Mutations in a minibinder against the lipoprotein Blc

The target is the bacterial outer membrane lipoprotein Blc.

Target sequence: MPRVLAPLLLLAGCASQTQPPMATVPEVDLKRFMGDWYVIANIPTFIEKGAHNAVESYELNPDGTVKTTFTFRKDGFDGQAKTYYPTGFVKPGTGNAVWGMQFIWPIKADYRIVYLTPDYSQTVIGRNARDHVWIMARAPSIPDGDYAVILAHLKQLGYDVAALRKVPQRWTGQQP

Starting minibinder sequence: GMSPEDRKMYLLNEEINKELQVYYFYLQAKRKQGKLTEDTYEYARKKLRPILKKIEKKRNVDPDDDDLDFFFWLLKQ

Computed backbone of the complex, before any changes:
């Protein structure tokens, strides 16, 4: 038993920080990317466990940073309201596809736009570490066929798609 | 535009972030010295928990460890 664990530990260590940079979309029109994005599914961070009605909203600041509002209900549609206000820092020379997302100064978390439909209706945010991912859309749901295309893309990028979970979205006559 | 409720939540989140920054720099100093250990993380966690609970009460929400766990995940970036 113990002799099998040593090679697996080395592989796990390599997967944490040594993978090649994740391929992004070549270019993003930031003005078109702004506005509300419903989170359809994710591999959730600690704050996103049990999130319902999760929405990422982006607004471009005059200084070129992205004012972000992230909201959800915890553990149910009537759950506790949670709101976070990180700032996105767009990395020059990346076609606007690589950002640093800052929840707490001075930490900038890796944020990579790795999928974006030509009509800007669906996007996927990934990270080099392959630890978390967000499938987002302009509508609270997407067709099953579109979801399947995104899953295939995520497998190609090295994600464990079995770790994805759907984020419940229910907006009876409401907008975020 | 930001509603009055959204503005209140924004300011409370800024208060939380200021408290977290204190321990971010403590832990970064320990990392630079090669002394970042499980004990230093536990020290920071024990100091932050009551501070965050006080701030969460101002938000009229039940405190939980998700924000604290998220903070320590951010530190590992």
């Amino acid at each position: 038993m113990p002799r099998v664990l040593a090679p697996l530990l080395l592989l796990a260590g390599c997967a944490s920080q040594t993978q090649p940079p994740m391929a992004t979309v070549p270019e993003v029109d930031l003005k078109r990317f702004m506005g509300d994005w419903y989170v359809i599914a994710n591999i959730p961070t600690f704050i996103e466990k049990g999130a319902h009605n999760a929405v990422e909203s982006y607004e471009l600041n005059p200084d070129g940073t992205v004012k972000t509002t992230f909201t959800f209900r915890k553990d149910g549609f009537d759950g506790q309201a949670k709101t976070y206000y990180p700032t996105g820092f767009v990395k020059p020379g990346t076609g606007n596809a690589v950002w640093g997302m800052q929840f707490i100064w001075p930490i900038k978390a890796d944020y990579r736009i790795v999928y974006l439909t030509p009509d800007y209706s669906q996007t996927v945010i990934g990270r080099n570490a392959r630890d978390h991912v967000w499938i987002m859309a302009r509508a609270p749901s997407i067709p099953d066929g579109d979801y399947a295309v995104i899953l295939a893309h995520l497998k190609q990028l090295g994600y464990d798609v079995a770790a994805l979970r759907k984020v419940p979205q229910r907006w009876t006559g409401q907008q975020p | 535009g930001m509603s009055p409720e959204d503005r209140k939540m924004y300011l409370l989140n800024e208060e939380i972030n200021k408290e977290l920054q204190v321990y971010y720099f403590y832990l970064q100093a320990k990392r630079k010295q090669g002394k970042l250990t499980e004990d230093t993380y536990e020290y920071a966690r024990k100091k932050l928990r009551p501070i965050l609970k006080k701030i969460e009460k101002k938000r009229n929400v039940d405190p939980d460890d998700d924000d604290l766990d998220f903070f320590f995940w951010l530190l590992k970036q």

All structures and binding changes described here are computed predictions, not measurements.

Candidate 1. The mutations are M9Q and D69N, written M9->Q/D69->N. In the binder, M9 in helix 1 grazes target Y85, and D69 in helix 3 rests against target F46. At first look, the pair seems to hurt predicted binding, and the starting design remains the parent sequence. N69 still meets target F46, but Q9 has no lasting partner. The binder shifts, gaining contacts with target W105 while losing others with I104, P106 and I107, which may be a poor exchange.

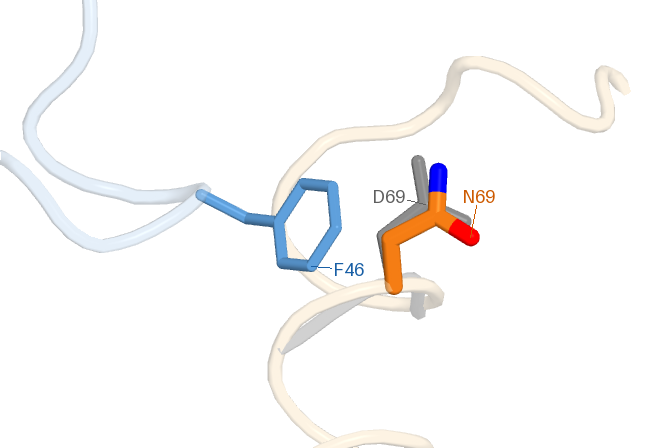
D69->N beside target F46, with the old side chain gray, the new one orange and target residues blue. Here and below, any dashes link polar atoms that lie close in one sampled model; some don't hold up in repeat predictions, and the text doesn't count them.

Candidate 2. M9->L/R59->M/D62->T alters residues in helix 1, helix 2 and a loop that lightly touch target Y85, T83 and Q80, respectively. Set against the parent sequence, the predicted advantage goes to the parent. L9 and M59 make no persistent contact, T62 still brushes target Q80, and binder D64 gains a salt bridge to target K82. These peripheral changes do not clearly explain the decline.

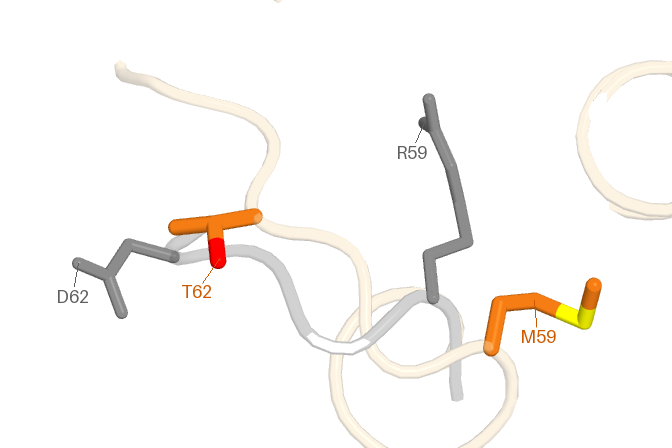
R59->M/D62->T, with the old binder laid onto the new pose and no target residue near enough to draw.

Candidate 3. N17->F/F70->W enlarges two interface residues. N17 in helix 1 hydrogen-bonds to the backbone of target F103 and touches I104, while F70 in helix 3 lies against target T45, I47 and F103. With this pair, modelled binding gets worse. W70 keeps the same partners, but F17 meets target W105 and P106 in a shifted pose, and binder L20 and F25 lose contacts. A phenyl ring cannot replace the amide's hydrogen bond, a plausible cost, although the bulkier indole may also contribute.

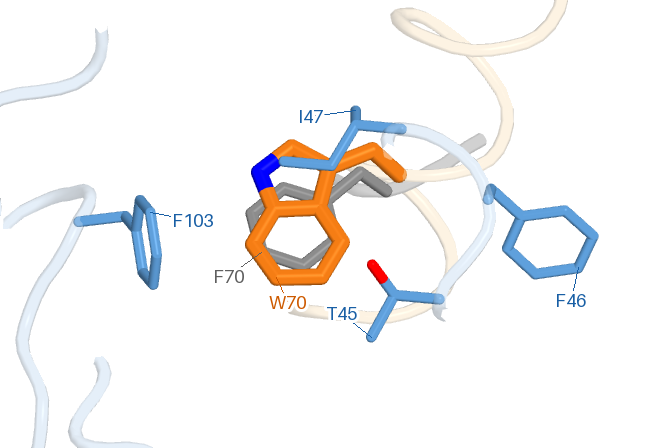
F70->W among target T45, F46, I47 and F103.

Candidate 4. V61->Q/D69->K replaces a loop valine lying against target Q80 and the aspartate beside target F46. The combination appears to weaken predicted binding. The pose moves, Q61 only skims target Q80 and A81, and K69 retains F46 but approaches target K49. Repulsion between the lysines and looser loop packing are both reasonable explanations.

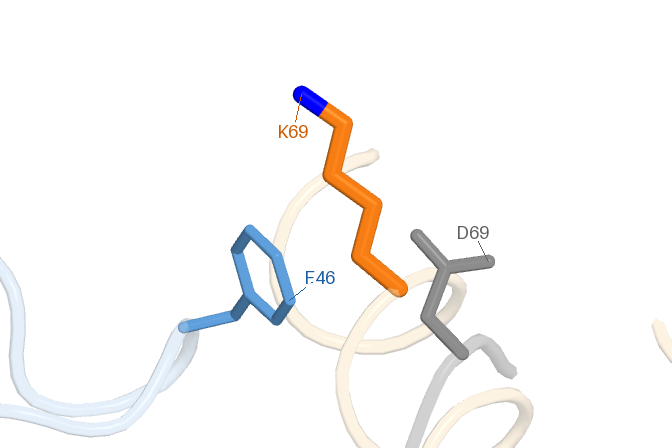
D69->K next to target F46.

Candidate 5. M9->Q/E19->A/L20->F lies entirely in helix 1, where M9 grazes target Y85, E19 has no regular partner and L20 leans on target I104. In the computed comparison, the advantage goes to the candidate, which becomes the parent sequence. Q9 and A19 engage the target no more than their predecessors, F20 keeps target I104, and binder L74 loses target F103. The broader ring may cover the isoleucine better, but its effect cannot be separated from the other mutations.

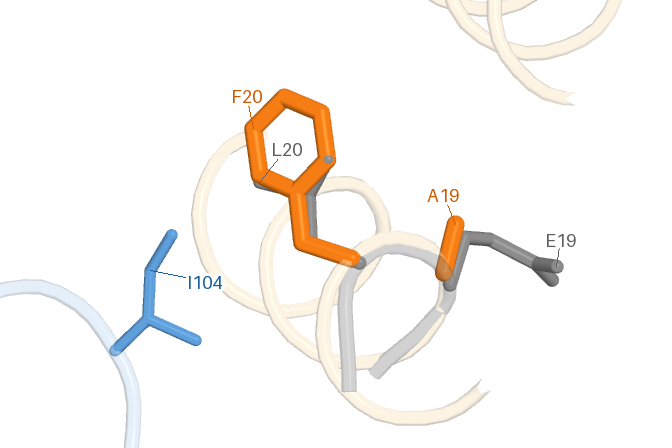
E19->A/L20->F, shown with target I104.

Candidate 6. R59->Y/D69->N changes a helix 2 arginine, now without stable target contact, and the aspartate against target F46. Here predicted binding gets better, and both mutations are carried forward. Y59 stays unengaged and N69 keeps target F46. Farther away, binder Q9 gains hydrogen bonds to the backbone of target A81 and T83, while binder Q21 and V61 lose packing. Pairing with that strand may account for the gain. D69->N also occurs in the unfavorable candidate 1, so it does not ensure improvement.

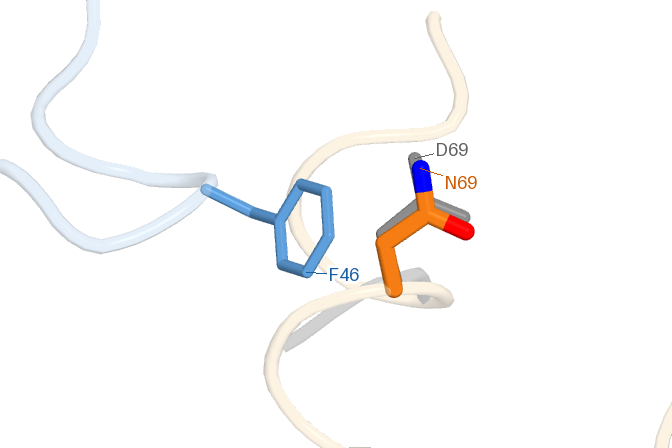
D69->N alongside target F46.

Candidate 7. F20->Y/F70->Y adds a hydroxyl to each of two rings, the first touching target I104 and the second target T45, I47 and F103. The additions seem to hurt modelled binding. Both tyrosines keep those partners, so the contacts offer no direct explanation. One possibility is the cost of drawing a hydroxyl out of water into largely nonpolar surroundings.

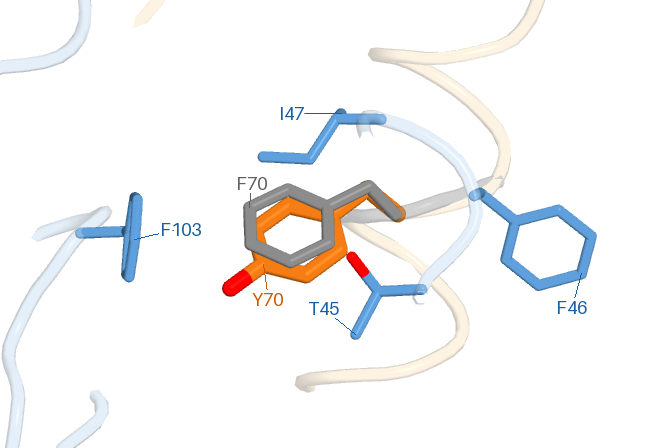
F70->Y with target T45, F46, I47 and F103.

Candidate 8. Y10->I/F70->I removes two aromatic rings: Y10 in helix 1 lies on target Y85, and F70 spans target T45, I47 and F103. The parent sequence holds a large predicted advantage. I10 has no settled contact, and I70 reaches only target F46 and I47. The pose shifts, and binder Q9 and N13 lose their hydrogen bonds to the target strand despite new salt bridges to K82. The shorter, branched side chains probably cannot fill the space the rings occupy.

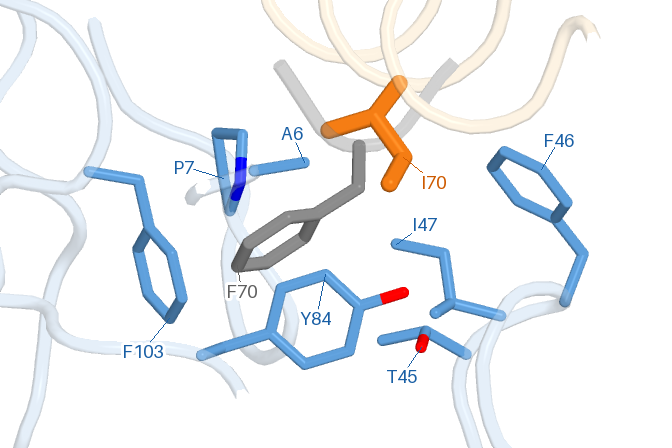
F70->I with nearby target residues, including T45, F46, I47, Y84 and F103.

Candidate 9. F20->M/F70->R puts flexible side chains in place of the rings on target I104 and on the T45, I47 and F103 patch. For this pair, binding is expected to get worse. M20 keeps target I104, whereas R70 touches target I47 and Y84. Binder Q9 and N13 again lose their strand hydrogen bonds as salt bridges form to target K82. A charged guanidinium group is probably a poor match for this mostly hydrophobic patch.

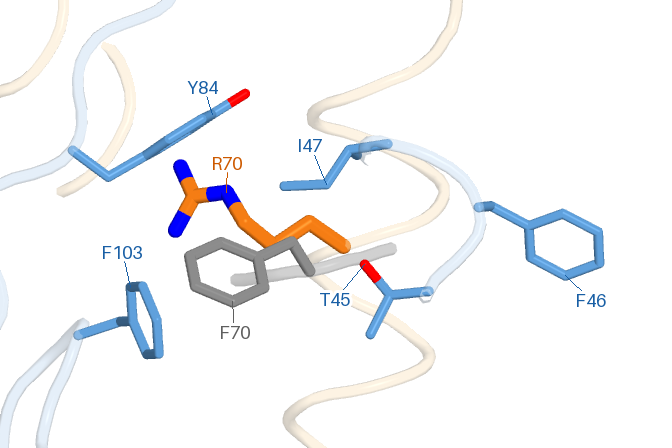
F70->R amid target T45, F46, I47, Y84 and F103.

Candidate 10. Q21->H/L74->P alters a helix 1 glutamine that skims target I104 and W105, and a helix 3 leucine that, in the current parent, sits against target F103, I104 and I107. The pair seems to hurt predicted binding severely. The binder cannot be placed reliably, so no new contacts can be assigned. Proline is the likelier cause, since it lacks the amide hydrogen a helix uses and also removes leucine's nonpolar reach.

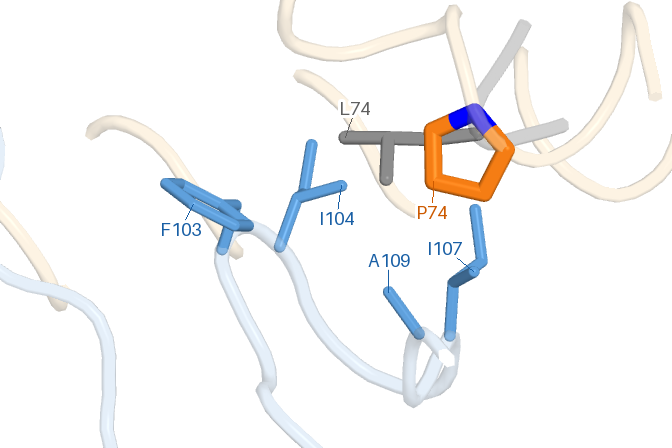
L74->P with target F103, I104, I107 and A109.

Candidate 11. The mutations are E5->D/D66->L/F70->K. E5 in helix 1 brushes target A81; D66 in helix 3 touches target F46 and I47 and forms salt bridges with K49 and K74; F70 occupies its usual patch. The computed comparison strongly favors the parent sequence. No trustworthy arrangement of the complex emerges. Removing an acid near two target lysines and placing a charge on a nonpolar surface could each be damaging.

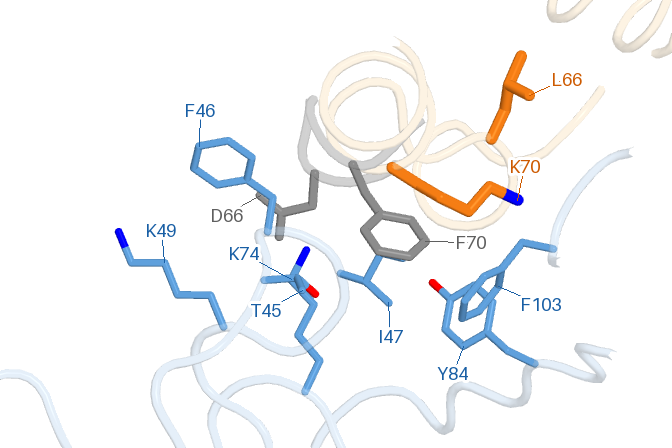
D66->L/F70->K with target T45, F46, I47, K49, K74, Y84 and F103.

Candidate 12. I16->K/F20->K introduces two lysines into helix 1, where I16 has no regular target contact and F20 covers target I104. Predicted binding stays about where it was, and the parent sequence is retained. K16 remains unengaged, K20 still lies against target I104, and binder D67 loses its bonds to target K82 and Y84. Lysine's methylene groups may stand in for the ring, although the two mutations could also offset each other.

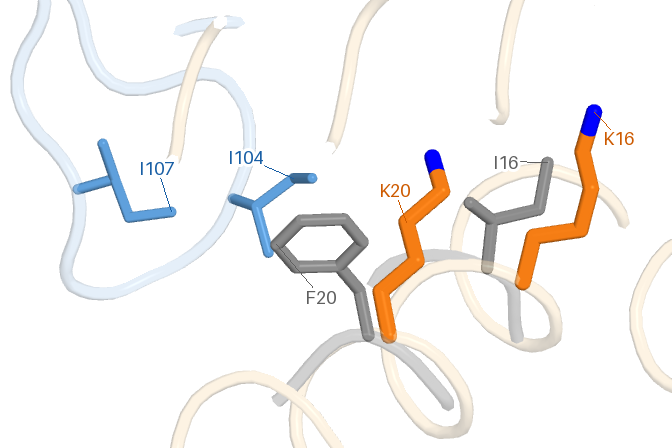
I16->K/F20->K, shown with target I104 and I107.

Candidate 13. F70->I/Q77->E changes the ring on target T45, I47 and F103, together with the terminal glutamine, which hydrogen-bonds to target R127. These mutations appear to weaken modelled binding greatly. E77 forms a salt bridge with target R127, bonds to the D110 backbone and touches I107 and A109. However, I70 retains only target I47, binder Q9 loses its strand hydrogen bonds, and binder D66 leaves target F46. A better-connected terminus apparently cannot make up for these losses.

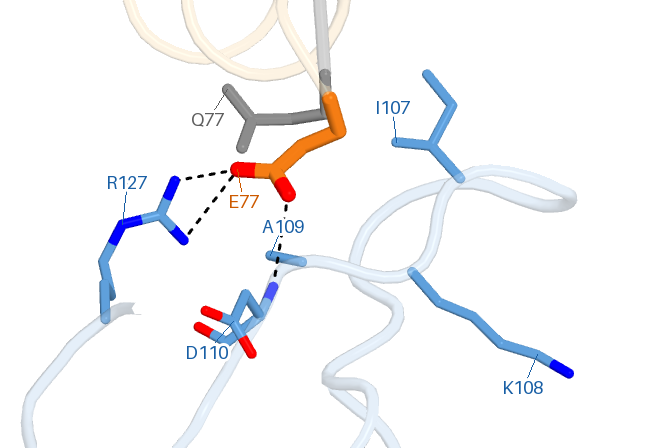
Q77->E near target I107, K108, A109, D110 and R127.

Candidate 14. Q21->M/D67->V/N69->Y involves helices 1 and 3. Q21 grazes target I104 and W105, D67 forms a salt bridge with target K82 and a hydrogen bond with Y84, and N69 meets target F46. The predicted advantage lies with the parent sequence. M21 settles on target W105 and Y69 keeps F46, but V67 only skims target I47 and Y84, and binder F20 leaves I104. Losing the aspartate's polar bonds may contribute, even though binder D64 takes over target K82.

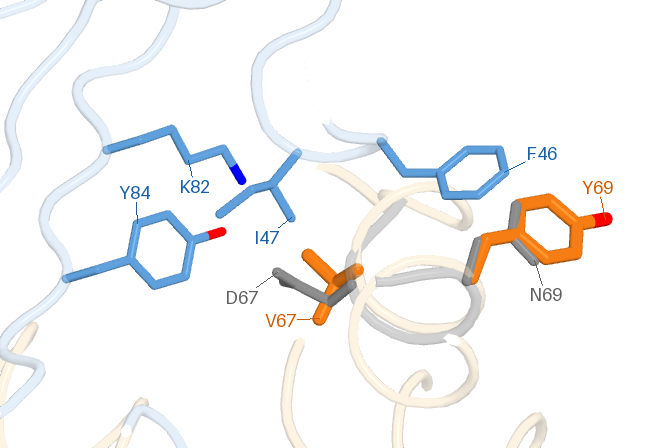
D67->V/N69->Y with target F46, I47, K82 and Y84.

Candidate 15. Q9->Y/W73->M replaces the glutamine bonded to the backbone of target A81 and T83, and a helix 3 tryptophan that touches target T45, R127 and H132 and hydrogen-bonds to D131. With these changes, computed binding gets worse. Y9 lies along the target strand but keeps only the A81 bond. M73 meets target T45, F46 and H132, giving up R127 and D131, and binder D67 loses its salt bridge. Each mutation sacrifices a hydrogen bond, so either could be responsible.

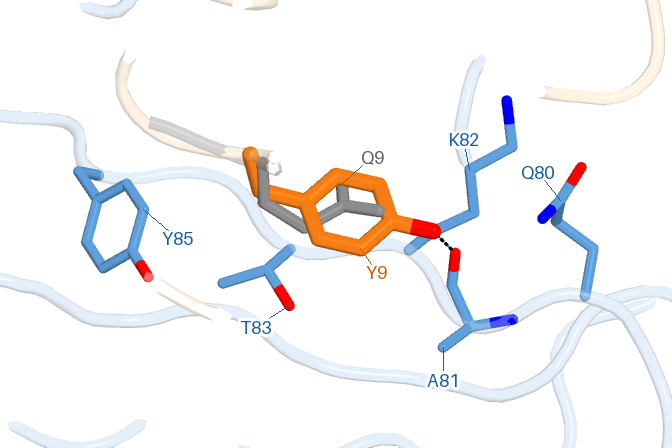
Q9->Y beside target Q80, A81, K82, T83 and Y85.

Candidate 16. I16->K/E38->K places lysines in helices 1 and 2, at positions without lasting target contact. The pair seems to help predicted binding, and both mutations are kept. Neither lysine engages the target, while the salt bridge to target K82 passes from binder D67 to D64. The contacts leave the gain unexplained, though an indirect effect on the binder's helices or surface charge is possible.

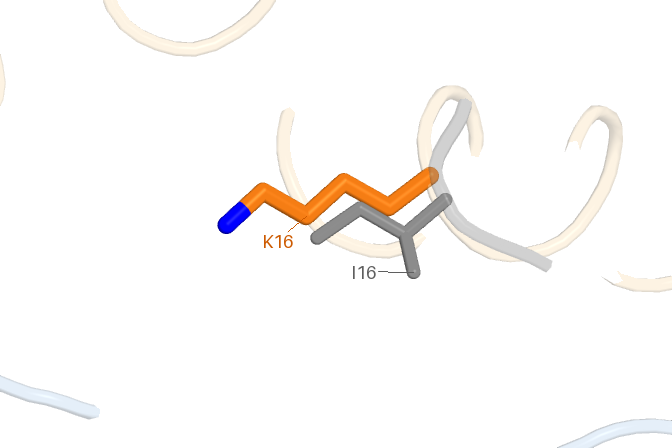
I16->K, with no target residue close enough to draw.

Candidate 16 is the best design overall, with predicted binding far better than that of the start. It carries M9->Q/I16->K/E19->A/L20->F/E38->K/R59->Y/D69->N, accumulated from candidates 5, 6 and 16.

Final sequence: GMSPEDRKQYLLNEEKNKAFQVYYFYLQAKRKQGKLTKDTYEYARKKLRPILKKIEKKYNVDPDDDDLNFFFWLLKQ

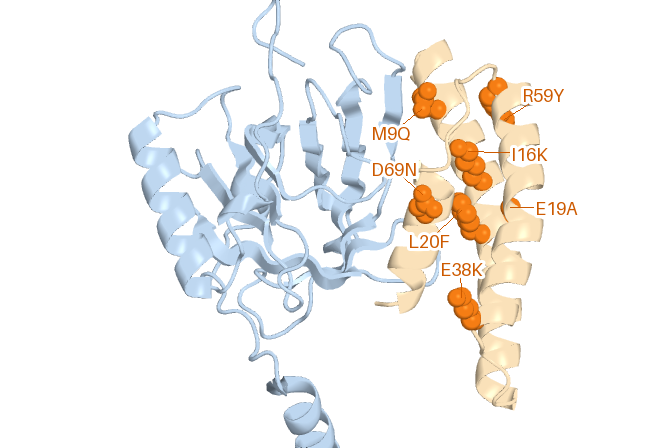
The whole final complex, with the target pale blue, the binder pale orange and side chains that differ from the start as orange spheres.

The predictions favor a binder that lays helices 1 and 3 across the target's hydrophobic loops. Phenylalanine is preferred at binder position 70, between target T45, I47 and F103. Every candidate replacing it fares worse, though each also carries another mutation. Binder F20, Y24, F25, F71 and L74 supply nonpolar surface for target I104 through I107, and W73 lays a broad ring against target F46, R127 and H132. Position 20 appears more permissive than position 70, since several side chains preserve its contact.

Around this core, the favored design uses polar groups. Amides at binder positions 9, 13 and 17 hydrogen-bond to target backbone, with aromatic Y10 resting on target Y85. Binder D64 and D66 provide acids for target lysines, D67 bonds to target Y84, and neutral N69 sits beside target F46.

The predictions argue against a branched aliphatic or positive side chain at binder position 70, proline within helix 3, lysine near target K49, and nonpolar replacements for binder N17, D66 or D67, although all these cautions rest on combined mutations. The predicted gains come from preserving the hydrophobic core while adjusting its margins and positions outside the interface.